The target is the co-chaperonin GroES from an uncultured virus.

Target sequence: MSQIKFQPLRDWVVFNIPNIEKTDSGIIVPDQAKPSMTSNIVEVLAAGPDCKMVKEGDTVLVHPESPALVINVHSKEYACVNEFQVVGIVE

Starting nanobody, numbered sequentially along its chain: QVQLQESGGGLVQAGGSLRLSCAASGSIRGFLFTTWYRQAPGKQREWVATMNSAGRIDYASSVEGRFTLSRDNAKNTVYLQMNSLKPEDTAVYYCNLQGLGRSYWGQGTQVTVSS

Backbone model:
């Protein structure tokens, strides 16, 4: 079951933007206090049909130097990477 | 590994302008956030402005309308145009790139606004 109303194509993997905080006005900015290493272990919200191993609901470790993109879907922001940037599934 | 170098700081009179630059040693594409912070002596570091990788820009209320954040991906450089400067803007300004598992900081550039 998709956790978001968005079906990624190919091998895209979508997750919540990690390590964020809100300002007093509700603006989302980077969270300076959290360790950066925990930001590359994320829960998959949606996965494209060409993903070979990664599925929605998995907890995955993404390579820490992986480029990641912010996307906006239905006025909510998410991050995404391709499956080849996932090092492994955390059990 | 990305290295960042801030420049463009200096001494300026109140009401003046400065343009800060943050030059990266590698591509700035693919980082989730590009952010400017500042820290005045004896105070905590303060968030100033952020651009996410989709290009959305947000400003602290104290600088909105006076400061403009921009970037040039081809030059791997982020800019902070600071107009209508006030003595309260005096601080060391730091550039930050934040990705998934890594965060990179410059060494800072001093901005001093005299009354």
């Amino acid at each position: 079951m998709s956790q978001i109303k968005f079906q990624p194509l190919r091998d895209w993997v979508v997750f919540n933007i990690p390590n964020i905080e809100k300002t007093d006005s509700g603006i989302i900015v980077p969270d300076q206090a959290k360790p950066s290493m925990t930001s590359n272990i994320v829960e998959v919200l949606a996965a494209g049909p060409d993903c070979k191993m990664v599925k929605e609901g998995d907890t995955v470790l993404v390579h820490p130097e992986s480029p990641a993109l912010v996307i906006n879907v239905h006025s909510k922001e998410y991050a995404c990477v391709n499956e080849f940037q996932v090092v492994g599934i955390v059990e | 590994q990305v290295q960042l170098q801030e420049s463009g700081g200096g001494l300026v009179q109140a009401g003046g302008s400065l343009r800060l630059s943050c030059a990266a040693s590698g591509s700035i594409r693919g980082f989730l956030f590009t952010t400017w912070y500042r820290q005045a002596p004896g105070k905590q570091r303060e968030w100033v402005a952020t651009m996410n990788s989709a290009g959305r820009i947000d400003y602290a209320s104290s600088v909105e309308g006076r400061f403009t954040l921009s970037r040039d991906n081809a030059k791997n450089t982020v800019y902070l145009q600071m107009n209508s400067l006030k003595p309260e803007d005096t601080a060391v300004y730091y550039c930050n790139l934040q990705g998934l598992g890594r965060s990179y900081w410059g060494q800072g550039t001093q901005v001093t606004v005299s009354s």

Every structure and every effect on binding here is a computed estimate, not a measurement.

## Trial 1: R29A

Does R29A improve recognition of the target? No; predicted recognition is about the same. Neither arginine nor alanine makes a lasting contact from this CDR1 position, so the long, charged side chain seems dispensable. The starting design remains the parent.

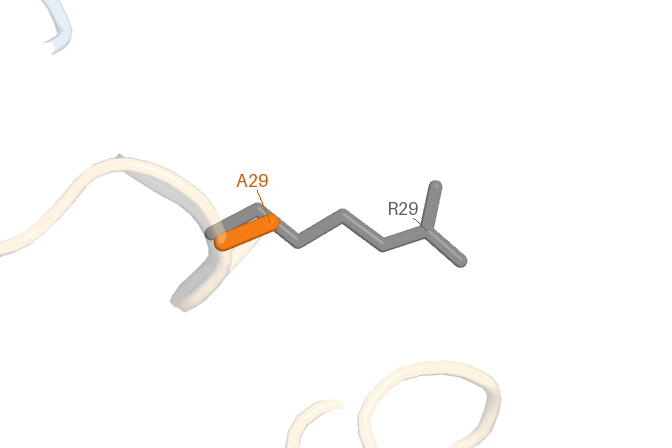
Close-up of R29A, with no target residue near enough to draw; close-ups show old side chains in gray, new ones in orange and target residues in blue. These views use one predicted model apiece and draw its polar contacts as dashes; only those that persist from model to model count as bonds in the text.

## Trial 2: T50D/R56Y/D58Y

Would T50D/R56Y/D58Y, all in CDR2, make a stronger or a weaker candidate? Weaker, the prediction suggests. Position 50 trades target P30 for a salt bridge with target K22, and position 58 trades target I27 for a hydrogen bond to target E77. But Y56, now against target N72, cannot keep arginine's salt bridge with E77, and the binder shifts. The parent stays.

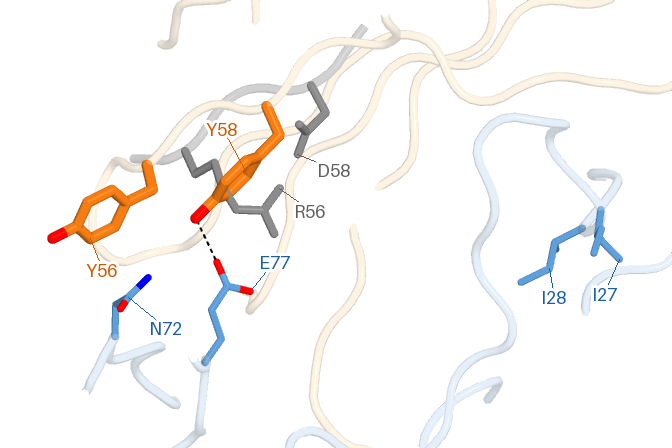
Close-up of R56Y/D58Y with target I27, I28, N72 and E77.

## Trial 3: F33R

Should F33R go into affinity maturation? No; it is predicted to undermine binding. In CDR1, F33 lies against target I17, I20 and P30, whereas arginine only grazes I17, P18 and I20 as the binder moves. A charged side chain is probably a poor partner for this nonpolar patch.

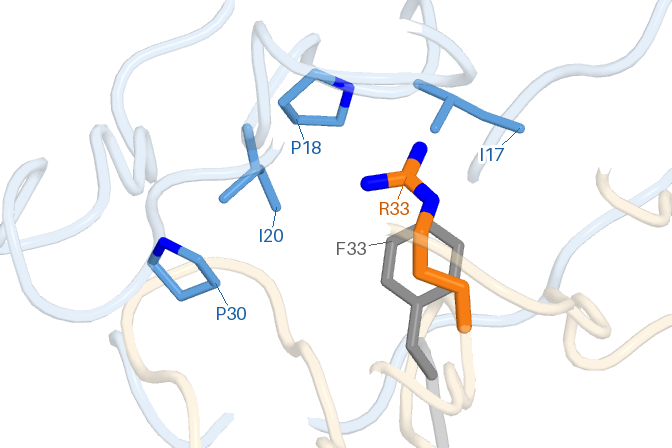
Close-up of F33R with target I17, P18, I20 and P30.

## Trial 4: L32Y/N52I/G101S

Does L32Y/N52I/G101S hold onto the target as well as the parent? No, its predicted hold is far poorer. Each CDR has a contact at stake: L32 touches target A68, N52 hydrogen-bonds to target E77, and the G101 backbone bonds to target S39. The variant cannot be placed reliably, so the cause remains open.

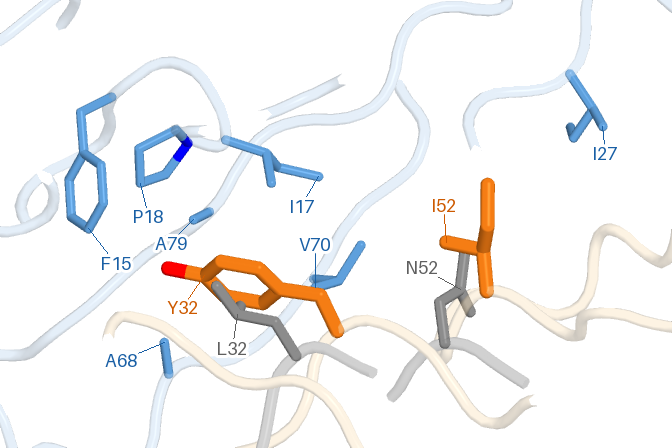
Close-up of L32Y/N52I with target F15, I17, A68, V70 and nearby residues.

## Trial 5: G30S/T50R/R56Y

Following G30S/T50R/R56Y, how does the binder compare with the parent? It is predicted to bind worse. In CDR1, G30 shares a backbone hydrogen bond with target A68, while serine touches target P67 instead. Y56 loses the salt bridge to target E77, which R50 takes over in a shifted complex. Supplying that charge from elsewhere does not appear sufficient in this combination.

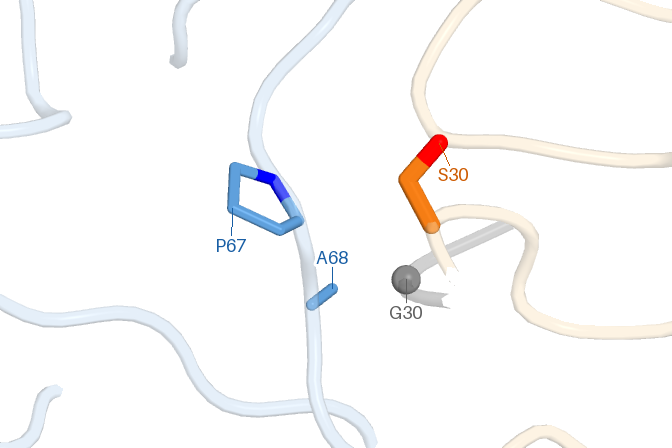
Close-up of G30S with target P67 and A68.

## Trial 6: R56Y

Is there any binding benefit from R56Y alone? None; it is a large predicted liability. Arginine lies along target E77 and pairs with its charge, whereas tyrosine finds no stable partner and the binder repositions. This isolates position 56 and suggests that the salt bridge helps anchor CDR2. The earlier combinations containing R56Y lose less, perhaps because each reaches E77 another way.

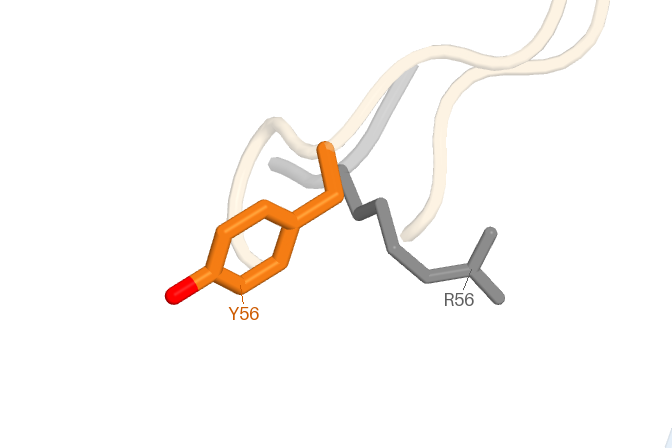
Close-up of R56Y, with the old binder laid onto the new pose and no target residue near enough to draw.

## Trial 7: N52P/L100V/Y104L

Does N52P/L100V/Y104L improve recognition? No, predicted recognition worsens sharply. Proline gives up N52's contacts with target V70 and E77. In CDR3, the shorter V100 keeps target F15, N40 and V62 but loses P18, A68 and a backbone bond to S39. L104 drops tyrosine's faint contact with target E65. The binder shifts, and no single loss can be blamed.

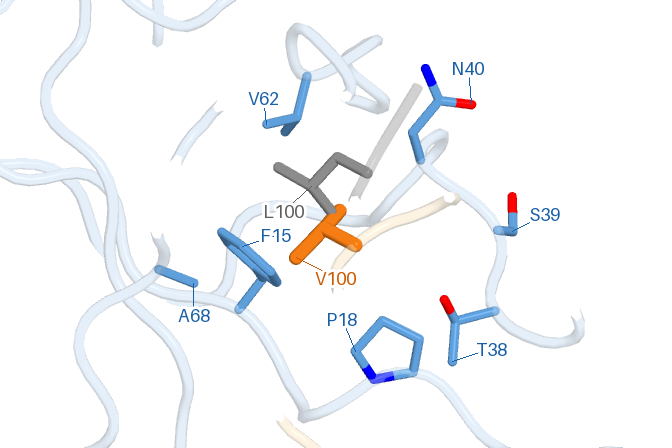
Close-up of L100V with target F15, P18, N40, V62, A68 and nearby residues.

## Trial 8: F31Y/S53Q/G101D

Would F31Y/S53Q/G101D be a stronger or a weaker candidate? Much weaker, by the prediction. In the parent, F31 of CDR1 brushes target A68, S53 of CDR2 hydrogen-bonds to the backbone of target V70, and G101 bonds to target S39. All grow larger, so crowding is plausible, but no trustworthy complex emerges to show it.

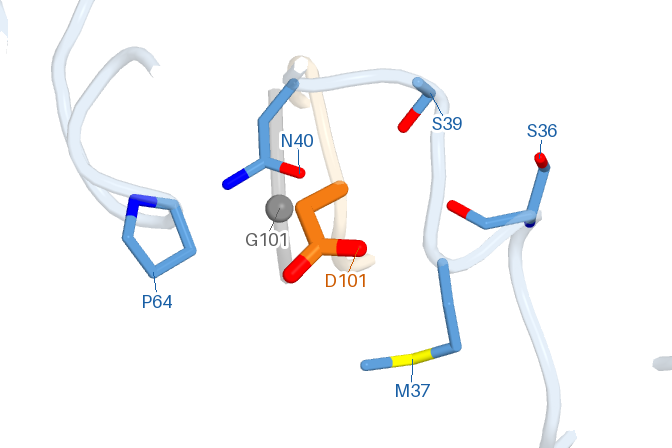
Close-up of G101D with target S36, M37, S39, N40 and P64.

## Trial 9: L100I

Should L100I go into affinity maturation? Yes; it is predicted to boost binding. Isoleucine keeps leucine's contacts with target F15, N40, V62 and A68, lets go of P18, and moves its backbone hydrogen bond from target S39 to N19. Binder L32 also gains target V70, and binder R102 gains target P64. Branching closer to the backbone at the same size may seat CDR3 better in this largely hydrophobic pocket. This variant becomes the parent.

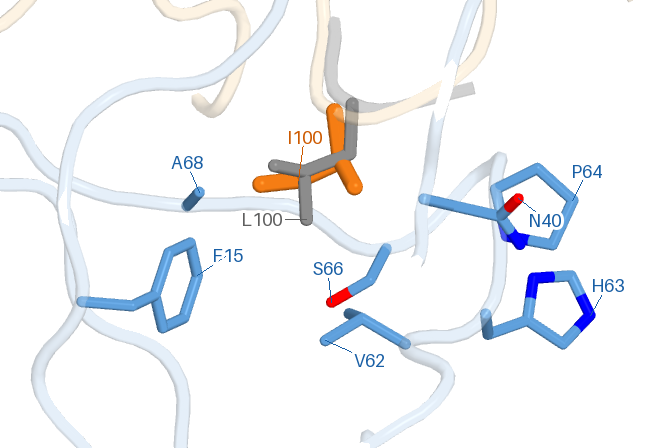
Close-up of L100I with target F15, N40, V62, P64, A68 and nearby residues.

## Trial 10: N52Y/A54S/Q98R

Does N52Y/A54S/Q98R hold on as well as the parent? Yes, and it is predicted to hold better. Y52 replaces asparagine's hydrogen bond to target E77 with broader packing against target I17, I20 and E77, which suits an aromatic ring. S54 stays beside target V70. In CDR3, R98 leaves glutamine's partners, target N19 and P30, to touch P18 and hydrogen-bond to T38.

The binder settles differently, with framework Y37 bonding to the backbone of target E21 and framework W47 meeting target K22. The mutations share the credit and all enter the parent.

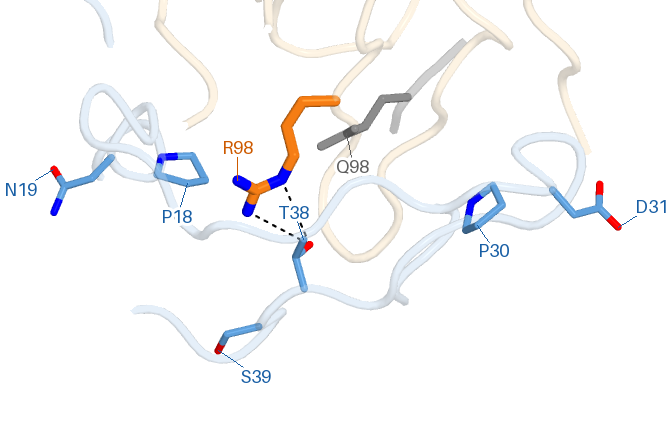
Close-up of Q98R with target P18, N19, P30, T38 and nearby residues.

## Trial 11: G30V/G101F

Following G30V/G101F, how does the binder compare with the parent? Its predicted binding is far worse, with no dependable placement on the target. Both glycines form backbone hydrogen bonds, G30 with target A68 and G101 now with target T38 and P64. Such close approaches probably leave little room for side chains, though either mutation could be responsible.

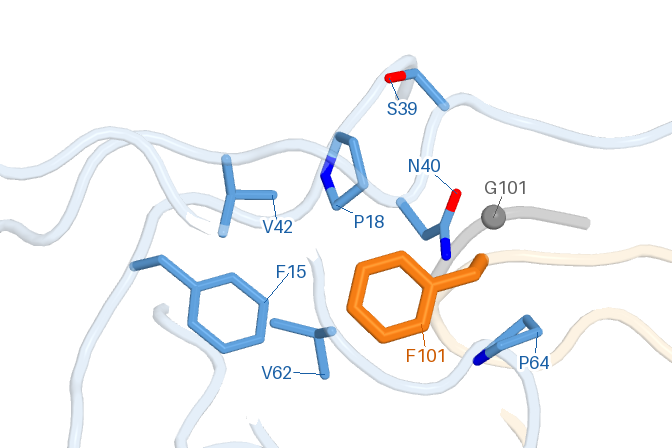
Close-up of G101F with target F15, S39, N40, V62, P64 and nearby residues.

## Trial 12: R56H/R98Y

Is there any binding benefit from R56H/R98Y? None; the pair is a major predicted liability. H56, shorter and mostly neutral, still touches target E77 but forms no salt bridge. Y98 leaves target P18 and T38 for V29, and the binder slips from its framework contacts with target E21 and K22. Both arginines may matter, and the parent keeps them.

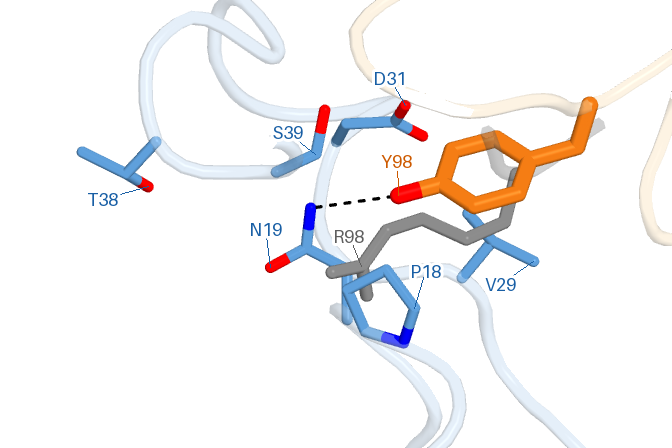
Close-up of R98Y with target P18, V29, T38 and nearby residues.

## Trial 13: S53G/S103T

Does S53G/S103T improve recognition? Yes, predicted recognition improves. G53 retains only a light touch on target V70, while neighbouring S54 gains target I71. In CDR3, T103 keeps serine's backbone bond with target S36 and adds packing against S36 and T38, plausibly through its extra methyl group. Either mutation could drive the gain, and both join the parent.

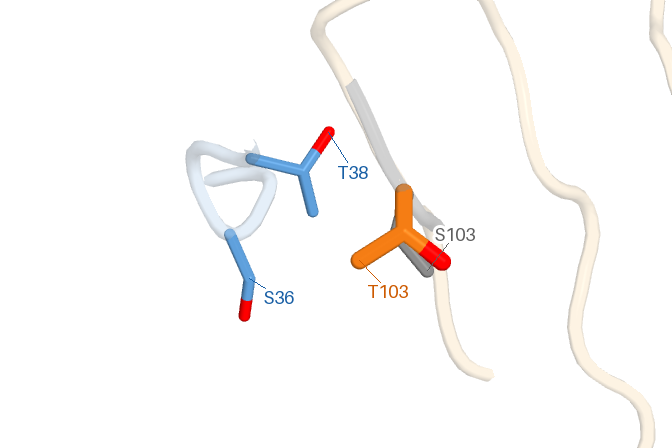
Close-up of S103T with target S36 and T38.

## Trial 14: T50K/Y104D

Would T50K/Y104D be a stronger or a weaker candidate? Far weaker, the prediction indicates. T50 now rests on target I20 and Y104 on target P35. Lysine merely skims target E21, aspartate finds no partner, and binder Y52 also loses I20 as the complex rearranges. Charged side chains seem ill suited to replacing these nonpolar contacts.

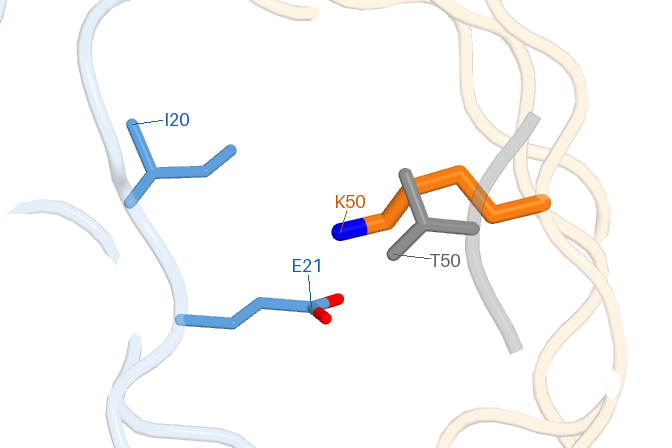
Close-up of T50K with target I20 and E21.

## Trial 15: I100L/R102T/T103S

Should I100L/R102T/T103S go into affinity maturation? No; it is predicted to undermine binding severely. L100 forms backbone bonds to target S39 and N40 but loses P64, and S103 loses target S36 and T38. R102 stretches across target P35, M37 and P64 and forms a salt bridge with E65, whereas threonine only touches E65. The cost may be spread along CDR3.

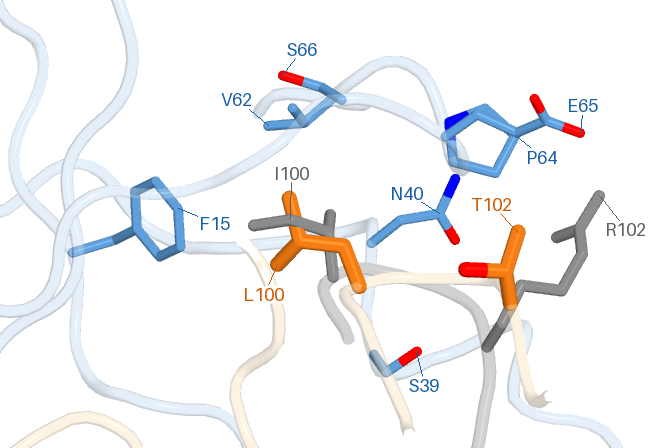
Close-up of I100L/R102T with target F15, N40, V62, P64, E65 and nearby residues.

## Trial 16: S54I/R102T

Does S54I/R102T hold on as well as the parent? No, it is predicted to hold far less well. S54 sits against target V70 and I71 and hydrogen-bonds to E77; the bulkier isoleucine has no hydroxyl and keeps none of this. T102 again lacks the salt bridge with target E65, and a shift brings binder R56 near the like charge of target K22. R102T is a recurring suspect, though never tested alone.

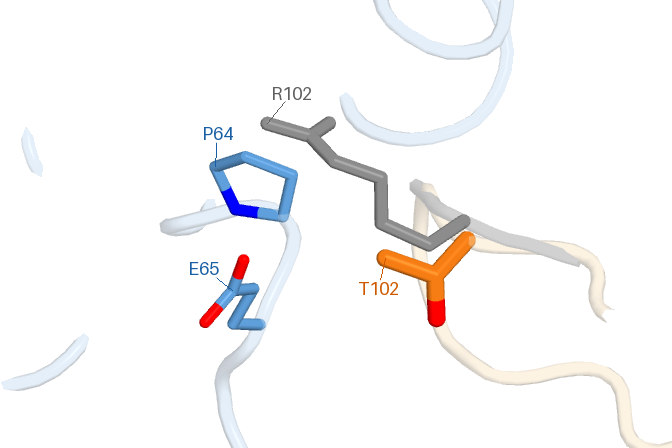
Close-up of R102T with target P64 and E65, with the old binder laid onto the new pose.

## Trial 17: F33W/R56K

Following F33W/R56K, how does the binder compare with the parent? It is predicted to bind far worse, although both changes look conservative. W33 keeps phenylalanine's partners, target I17 and I20, but binder Y52 loses I20. K56 hardly reaches target E77, losing both the salt bridge and arginine's hydrogen bond to the backbone of target S75. Arginine's reach and forked tip may matter beyond its charge, though the larger ring could also contribute.

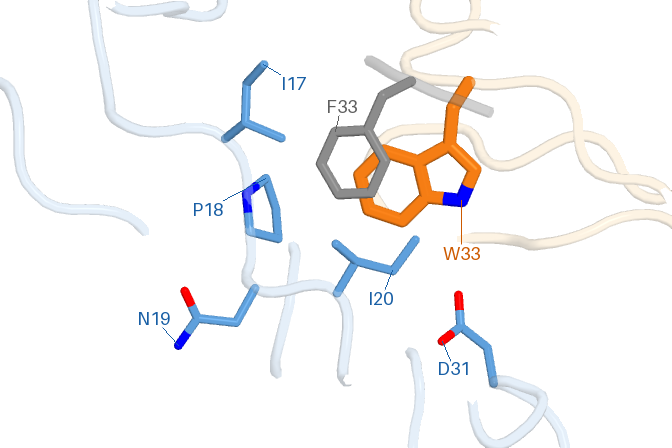
Close-up of F33W with target I17, I20 and nearby residues.

## Trial 18: L32D

Is there any binding benefit from L32D? None; it is a severe predicted liability. In CDR1, L32 now nestles against target I17 and P18, and with aspartate no credible complex is found. Placing a negative charge against this hydrophobic surface probably costs both the packing and the charge's contact with water.

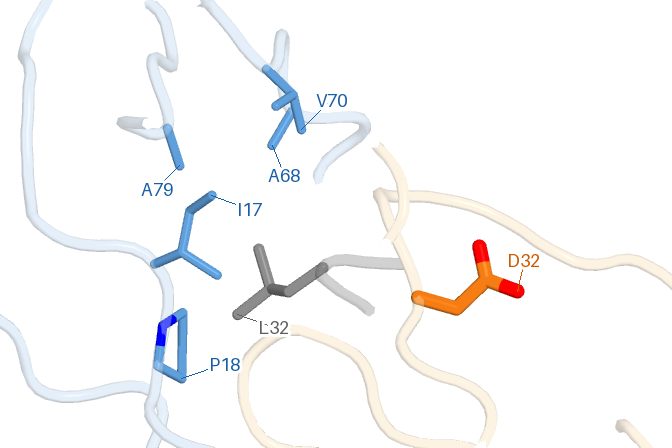
Close-up of L32D with target I17, P18, A68, V70 and A79.

## What this target wants

The best design comes from trial 13 and carries N52Y/S53G/A54S/Q98R/L100I/S103T. It is predicted to bind far better than the start, through a confidently modelled interface.

Final sequence: QVQLQESGGGLVQAGGSLRLSCAASGSIRGFLFTTWYRQAPGKQREWVATMYGSGRIDYASSVEGRFTLSRDNAKNTVYLQMNSLKPEDTAVYYCNLRGIGRTYWGQGTQVTVSS

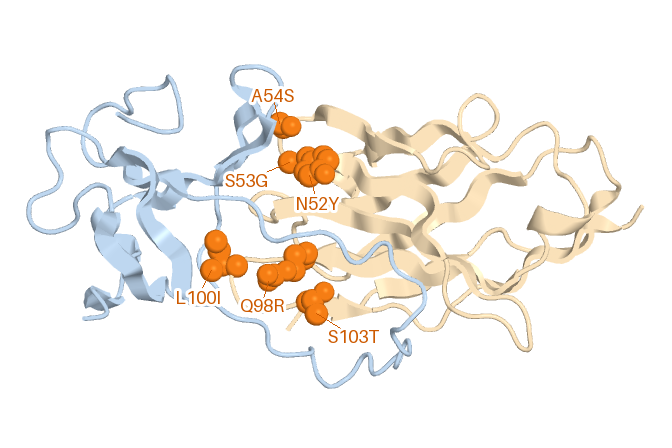
The final complex, with the target in pale blue, the binder in pale orange and side chains that differ from the start as orange spheres.

The predictions favor hydrophobic side chains at binder positions 32 and 33, against target I17, P18 and I20, and isoleucine at 100, against target F15, V62 and A68. They favor arginine at 56, paired with target E77. Single mutations support each of these choices.

Combined mutations give less certain support to R102 facing target E65, an aromatic Y52 over target I20, small residues at 53 and 54, and R98 and T103 around target T38. Glycines at 30 and 101 appear worth keeping for their close backbone bonds.

The predictions argue against charge at binder positions 32 and 33, and probably 50, against bulk at the glycines, and against giving up either salt bridge, even for a similar-looking side chain.